# Side-chain edits in a minibinder for a response regulator receiver protein

The target was a response regulator receiver protein from Cyanophyceae: MSLTLVGTVLIVEDSPSELELMSHYLKESGYNVIKTSGAKEALEQAILQNPDAIVTDVVMPGMSGFELCRSLKKNPATQKLPIVICSSKNLEIDRLWAMKQGADVYITKPYTREQLLRAIKSVVI

The starting design was a minibinder of 74 residues: QDYAEYFAPSASPGEKAEMEEIFRELVLKNGDFSEDDKRNFARDFFADPRQLPRTLRQLRRIRRRLRRRRRRRR

The predicted pose of the binder on its target:
């Protein structure tokens, strides 16, 4: 039996370079990572893969990260899934609204490796 | 749009006007929101009369802080 990973994190980011950076940080810390580039794919993968947490941007083509949060919380299969928002939107209203949508943690871009890992550890382990 | 009239029809005219001003300043002028996001914001913040007084106090605080930032930046 191989070593147990500390958890599985689904990340949602439409920028390929940002997606790879976040995936790299999480994998270095022992997380299994599921990469998605949009909210519709993320909804499907959240149900299929049952991850331990989701990290999502807000501003994305089609469904926004706020709409994604709302959709996850409405579905019994995903409503308990911890949600981390990672976004360039940095106004107090953006944070307040994210919490109203059911987000558990909000971090702003640019972020450090430590900020990301602290956020994930707060909702996974 | 008259989101306060739609979601909080029983609020006083003064409260509705205030809600629309706050919504315009915090949400509509923050141009990154989709139309669905704007409607969901209004519903989440305005539609529960039990929460409206608390919500307005919170939104007024946020607006004051935003206005202070804008004045410092000129």
């Amino acid at each position: 039996m191989s070593l147990t990973l500390v958890g599985t994190v689904l990340i949602v980011e439409d920028s390929p370079s940002e997606l790879e950076l976040m995936s790299h940080y999480l994998k270095e810390s022992g997380y299994n990572v599921i990469k998605t580039s949009g909210a519709k794919e993320a909804l499907e993968q959240a149900i299929l893969q049952n991850p331990d947490a989701i990290v999502t941007d807000v501003v994305m083509p089609g469904m926004s990260g706020f709409e994604l949060c709302r959709s996850l919380k409405k579905n019994p299969a995903t409503q308990k899934l911890p949600i981390v928002i990672c976004s360039s939107k940095n106004l107090e209203i953006d944070r307040l609204w994210a919490m109203k949508q059911g987000a558990d943690v909000y971090i702003t871009k640019p972020y450090t490796r430590e900020q990301l890992l602290r956020a994930i550890k707060s909702v996974v382990i | 749009q008259d989101y306060a009239e739609y979601f909080a029809p029983s609020a006083s005219p003064g409260e509705k006007a205030e809600m629309e001003e706050i919504f315009r300043e915090l949400v509509l002028k923050n141009g990154d929101f989709s139309e669905d996001d704007k409607r969901n914001f209004a519903r989440d913040f305005f539609a529960d009369p039990r929460q409206l007084p608390r919500t307005l106090r919170q939104l007024r605080r946020i607006r004051r802080r935003l206005r202070r930032r804008r004045r410092r930046r000129r």

The site centered on a target helix bearing Ile93, Leu96 and Trp97, which formed a hydrophobic surface together with Phe66. Polar target residues bordered it, among them Ser64, Glu67, Arg70, Lys89, Glu92 and Asp94. The binder met this site with three helices and a loop. All structures and binding outcomes described here were computed rather than measured. Each mutant was made from the best design so far, the incumbent, and compared with it.

## 1. Position 40

The first edit changed asparagine 40 to alanine in the binder's second helix, where Asn40 had rested against target Arg70. The mutant was strongly favored by the calculation and became the incumbent.

Ala40 kept that contact, while binder Asp37 gained a salt bridge to the same arginine and binder Asp44 a hydrogen bond to target Trp97. Target Lys89 exchanged its links to binder Asn30 and Asp32 for a hydrogen bond to the Gly31 backbone. Alanine probably steadied the helix and helped position its neighbors.

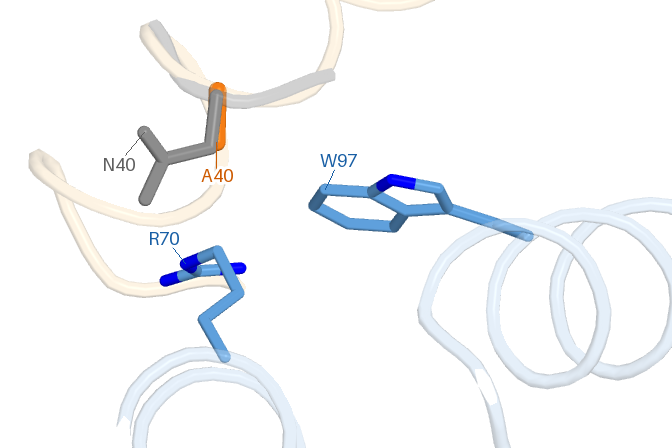
Asparagine 40 to alanine, with the old side chain gray, the new one orange, and target Arg70 and Trp97 blue. Dashes in these pictures mark polar contacts in a single prediction; the text counts only contacts that most of the models share.

## 2. Position 45

Binder Phe45, in the second helix, lay against target Leu96, Trp97 and Lys100. Changing phenylalanine 45 to methionine left predicted binding about the same, and the incumbent stayed.

Met45 still reached target Trp97 and Lys100, though not Leu96. A flexible hydrophobic chain could apparently stand in for the ring.

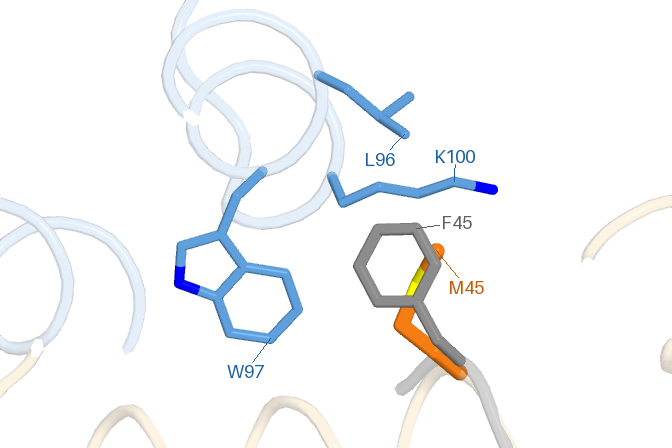
Phenylalanine 45 to methionine beside target Leu96, Trp97 and Lys100.

## 3. Positions 26 and 37

This mutant combined leucine 26 to methionine with aspartate 37 to valine. Leu26, in the first helix, had touched target Ile93. Asp37, in the second, had hydrogen-bonded to target Ser64, paired with Arg70 and touched Phe66 and Trp97, close to the like charge of Glu67.

The mutant underperformed badly in silico and could not be placed reliably on the target. Valine cannot make aspartate's polar bonds, a plausible cause, although the methionine may have contributed.

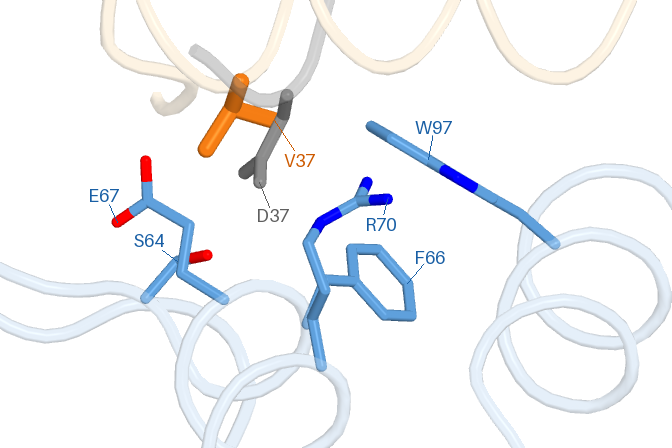
Aspartate 37 to valine among target Ser64, Phe66, Glu67, Arg70 and Trp97.

## 4. Positions 41 and 45

Two second-helix edits came together: phenylalanine 41 to leucine and phenylalanine 45 to aspartate. Phe41 had covered target Ile93 and Trp97, and Phe45 had met Leu96, Trp97 and Lys100.

The pair was predicted to weaken binding greatly, and no dependable complex emerged. Removing both rings while bringing a charge to a hydrophobic surface was probably too costly.

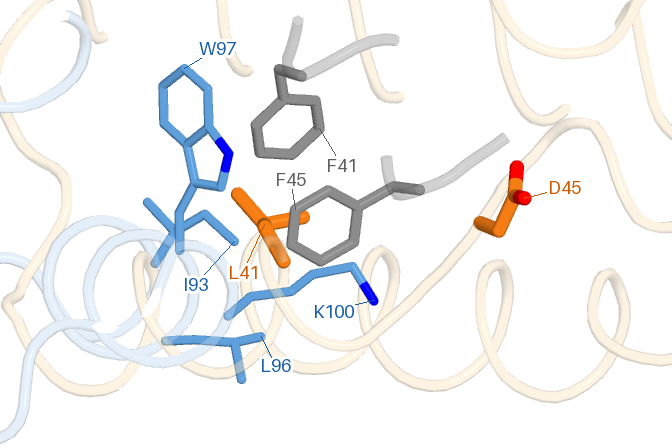
Phenylalanine 41 to leucine and phenylalanine 45 to aspartate, overlaid on the earlier design's pose near target Ile93, Leu96, Trp97 and Lys100.

## 5. Positions 37 and 41

Aspartate 37 to valine was paired with phenylalanine 41 to valine, altering the partner of target Ser64 and Arg70 and the ring over target Ile93 and Trp97. The calculation strongly disfavored the mutant and left its placement uncertain.

Both polar bonding and hydrophobic cover may have suffered, and two β-branched residues could also have destabilized the second helix.

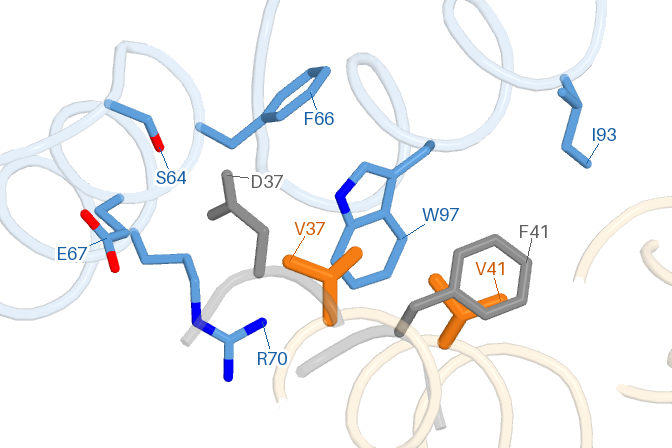
Aspartate 37 to valine and phenylalanine 41 to valine, with target Ser64, Arg70, Ile93 and Trp97.

## 6. Positions 37 and 44

The edits were aspartate 37 to leucine and aspartate 44 to glutamate. Asp37 had bonded to target Ser64 and Arg70, while Asp44, two turns along, had hydrogen-bonded to target Trp97 and touched Lys100. In silico, the mutant underperformed by a wide margin.

Leu37 lay against target Phe66, Glu67 and Trp97, and Glu44 took over the salt bridge to Arg70. The new contacts apparently could not replace the polar bonds of Asp37, though neither edit was tested alone.

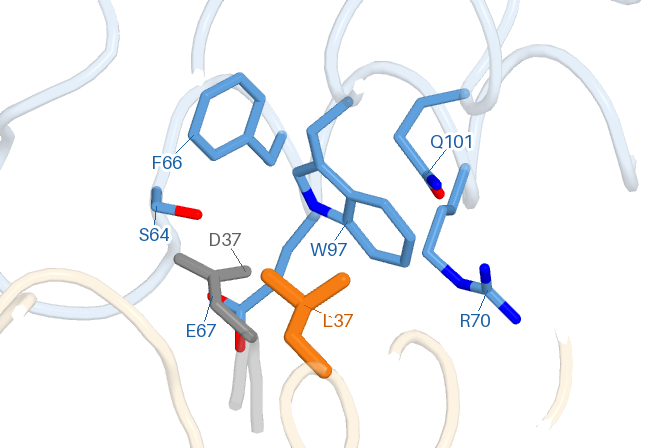
Aspartate 37 to leucine among target Ser64, Phe66, Glu67, Arg70 and Trp97.

## 7. Positions 37 and 62

Aspartate 37 to serine, opposite target Ser64 and Arg70, accompanied isoleucine 62 to asparagine. Ile62, in the third helix, had contacted target Glu92, Ile93 and Leu96. Binding was predicted to weaken sharply, with no trustworthy bound arrangement.

Serine can form hydrogen bonds but no salt bridge, and asparagine is a poor match for an aliphatic patch, so either edit could have been responsible.

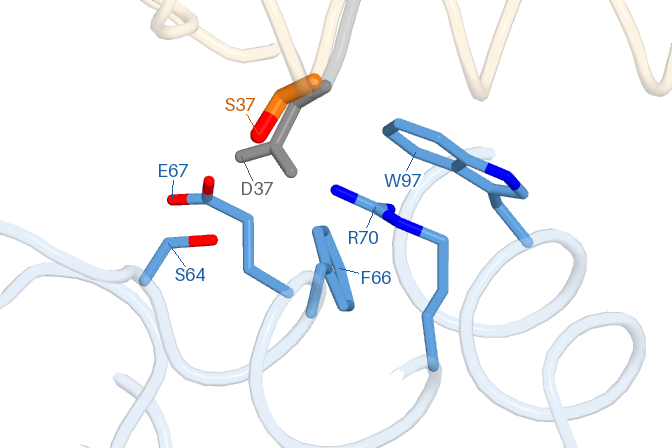
Aspartate 37 to serine, overlaid on the earlier design's pose near target Ser64, Phe66 and Arg70.

## 8. Positions 26 and 32

This mutant carried leucine 26 to isoleucine and, in the loop, aspartate 32 to asparagine. The old residues had touched target Ile93 and Val59, respectively. It was disfavored by the calculation.

Ile26 kept its contact, and Asn32 met target Lys89 and hydrogen-bonded to Asp94. However, binder Gly31 and Phe33 let go of target Lys89, and binder Asp44 lost its hydrogen bond to target Trp97. These losses may have outweighed the gains.

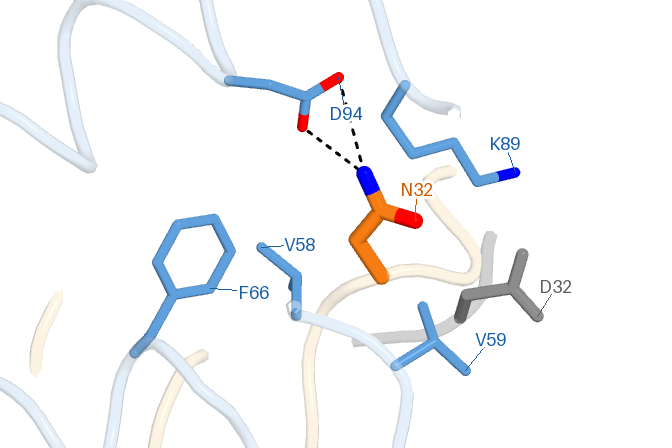
Aspartate 32 to asparagine near target Val59, Lys89 and Asp94.

## 9. Positions 41 and 62

Phenylalanine 41 to isoleucine and isoleucine 62 to lysine changed two residues that had shared target Ile93 and also reached Trp97 and Leu96, respectively. The calculation heavily disfavored the combination and settled on no credible pose.

Although lysine might have paired with target Glu92, its charge was probably unwelcome among the hydrophobic side chains there.

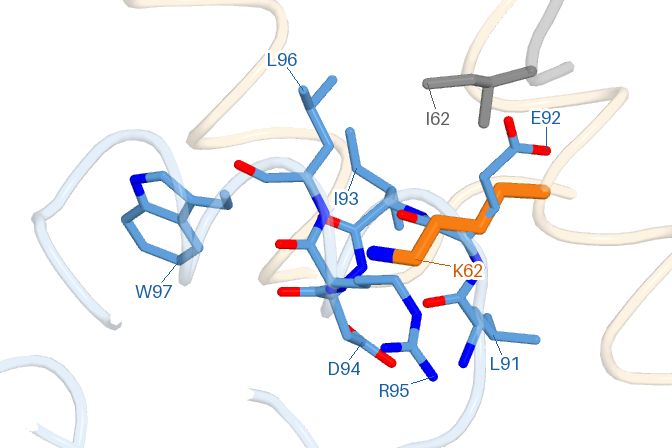
Isoleucine 62 to lysine, overlaid on the earlier design's pose near target Glu92, Ile93 and Leu96.

## 10. Positions 40 and 41

Here alanine 40 to glutamine, beside target Arg70, joined phenylalanine 41 to isoleucine, over target Ile93 and Trp97. The mutant roughly matched the incumbent in silico and was not carried forward.

Gln40 touched target Arg70 and Trp97, while Ile41 kept only Trp97. Tolerance of isoleucine here casts suspicion on the lysine in mutant 9, unless glutamine, itself well suited to helices, offset a loss.

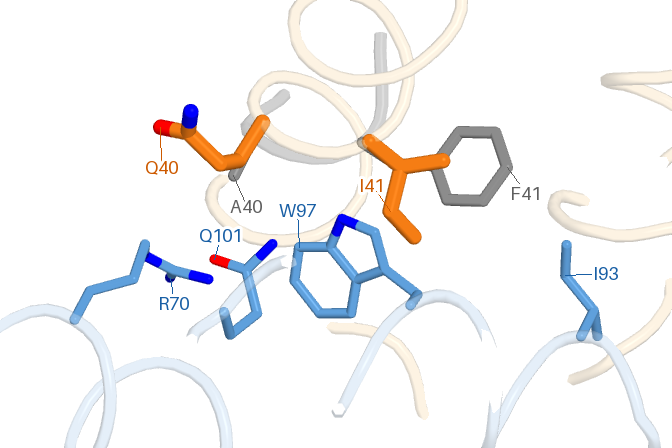
Alanine 40 to glutamine and phenylalanine 41 to isoleucine, with target Arg70, Ile93, Trp97 and Gln101.

## 11. Positions 36 and 45

Aspartate 36 to glutamate was combined with phenylalanine 45 to methionine. Asp36, in the second helix, had paired with target Arg70 but sat near the like charge of Glu67; Phe45 had touched target Leu96, Trp97 and Lys100. The mutant outperformed the incumbent in silico and replaced it.

Glu36 touched target Glu67 without the close approach of charges, and gave up the salt bridge. Met45 met target Trp97 and Lys100. Since methionine alone had been neutral, glutamate probably made the difference, perhaps by easing repulsion or stabilizing the helix.

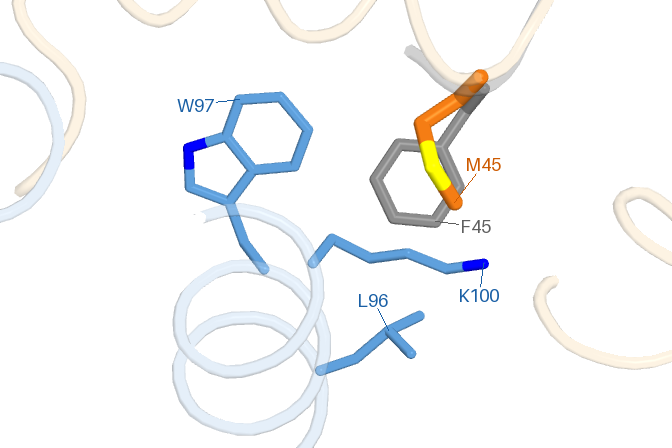
Phenylalanine 45 to methionine against target Leu96, Trp97 and Lys100.

## 12. Positions 32 and 44

Aspartate 32 to alanine and aspartate 44 to asparagine removed two negative charges. In the incumbent, Asp32 had touched target Val58, Val59, Lys89 and the similarly charged Asp94, and Asp44 had leaned on target Trp97. The edits were predicted to strengthen binding, and both were carried forward.

Ala32 retained target Lys89, and Asn44 retained Trp97. Relief of repulsion from target Asp94 is a reasonable explanation, but the two contributions were not separated.

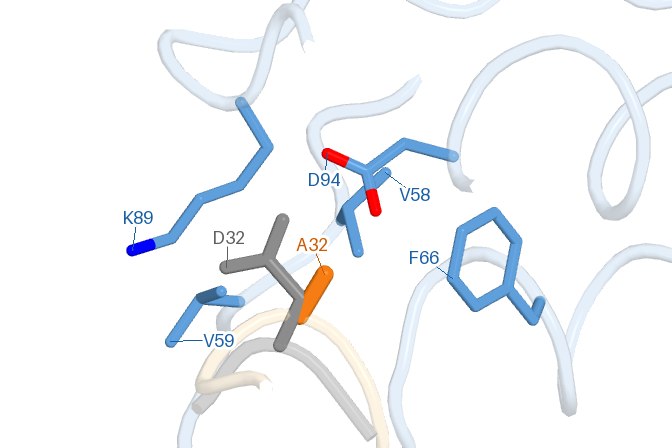
Aspartate 32 to alanine near target Val58, Val59, Lys89 and Asp94.

## 13. Positions 30 and 65

The edits were asparagine 30 to leucine, in the loop, and arginine 65 to histidine, in the third helix. Asn30 had hydrogen-bonded to target Asp94, and Arg65 had formed a salt bridge with target Glu92. The mutant was strongly disfavored by the calculation, its position on the target unresolved.

Leucine's side chain donates no hydrogen bond, and histidine is shorter than arginine and mostly neutral, so both target carboxylates may have lost their partners.

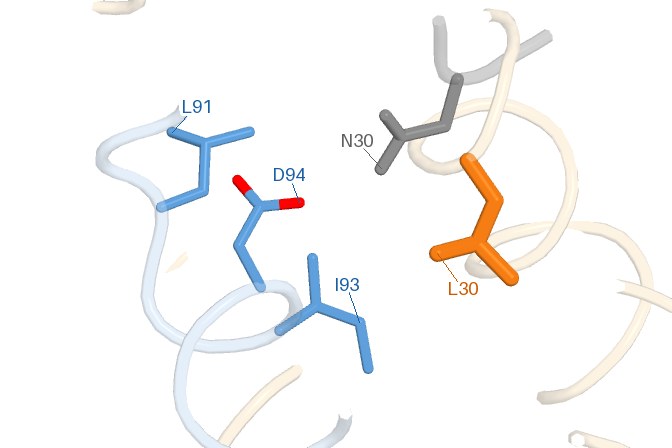
Asparagine 30 to leucine near target Leu91, Ile93 and Asp94.

## 14. Positions 30 and 41

Asparagine 30 to histidine altered the partner of target Asp94, and phenylalanine 41 to asparagine replaced the ring on target Ile93 and Trp97. Together they were predicted to weaken binding severely.

No reliable complex was available to inspect. A small polar residue at the hydrophobic center seems a likely liability, though histidine may also have disturbed the loop.

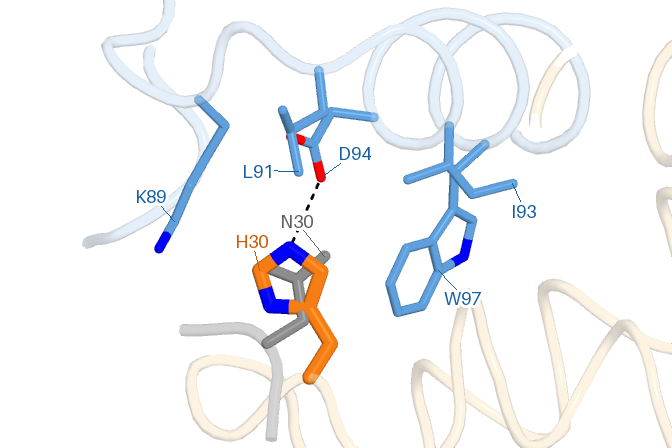
Asparagine 30 to histidine near target Lys89, Ile93 and Asp94.

## 15. Position 58

A single third-helix edit, glutamine 58 to leucine, changed a residue lying against target Leu96. The calculation showed no clear preference, and the incumbent stood.

Leu58 kept that contact. Binder Leu66 reached target Leu91 while binder Ile62 lost target Leu96, suggesting that packing was merely redistributed.

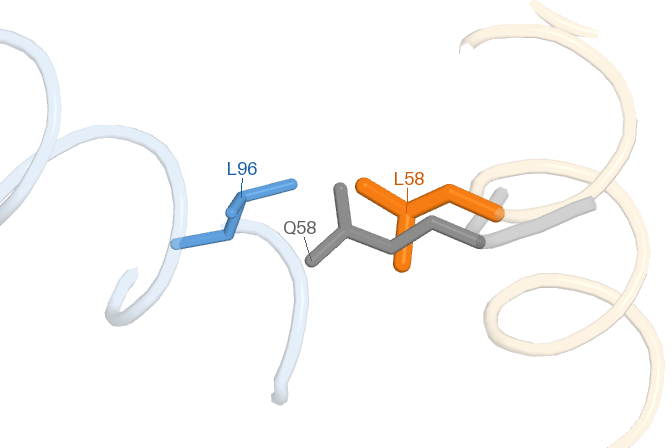
Glutamine 58 to leucine beside target Leu96.

## 16. Positions 26 and 40

Leucine 26 to valine came with alanine 40 to tyrosine. Leu26 had touched target Ile93, and Ala40 had touched target Arg70 and Trp97. This mutant greatly underperformed in silico.

Both new residues kept those partners, but binder Asn44 left target Trp97, and binder Gln58 and Ile62 left target Leu96. The bulky tyrosine may have shifted the binder, although the shorter valine could share the blame.

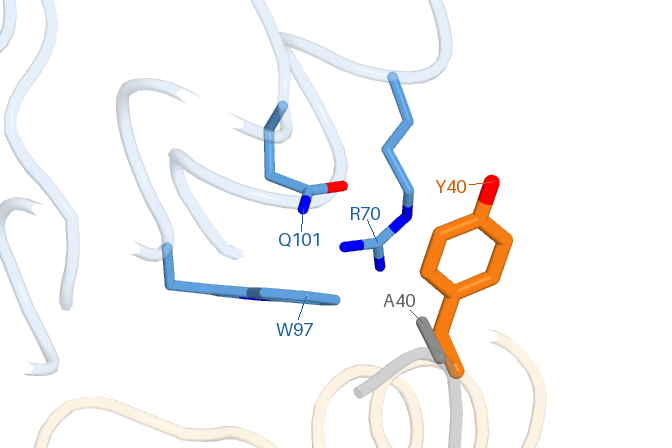
Alanine 40 to tyrosine near target Arg70, Trp97 and Gln101.

## The resulting design and the target's preferences

The best design overall was mutant 12: QDYAEYFAPSASPGEKAEMEEIFRELVLKNGAFSEEDKRAFARNMFADPRQLPRTLRQLRRIRRRLRRRRRRRR

It carried asparagine 40 to alanine, aspartate 36 to glutamate, phenylalanine 45 to methionine, aspartate 32 to alanine and aspartate 44 to asparagine. It far outperformed the starting design in silico, and its interface was predicted with confidence.

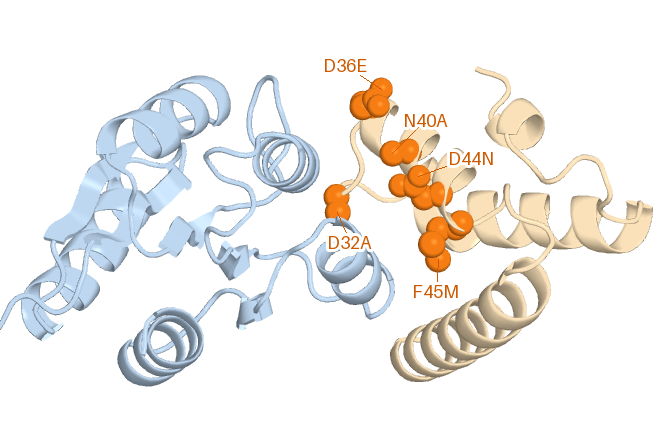
The whole final complex, with the target pale blue, the binder pale orange and side chains that differ from the start as orange spheres.

The predictions favored hydrophobic cover for target Ile93, Leu96 and Trp97, supplied by binder Leu26, Phe41, Ile62 and either methionine or phenylalanine at 45. Around that center, they favored keeping matched polar partners: binder Asp37 for target Ser64 and Arg70, binder Asn30 for target Asp94, and binder Arg65 for target Glu92. Helix-forming alanine suited position 40, glutamate suited 36, and neutral residues were preferred jointly at 32 and 44. Position 58 accepted glutamine or leucine.

The calculations argued against replacing binder Asp37, placing polar or charged groups at 41, 45 or 62, and crowding carboxylates against target Glu67 or Asp94. Tyrosine at 40 with valine at 26 was also disfavored. These cautions came from paired edits, so they apply more firmly to the combinations than to any single position.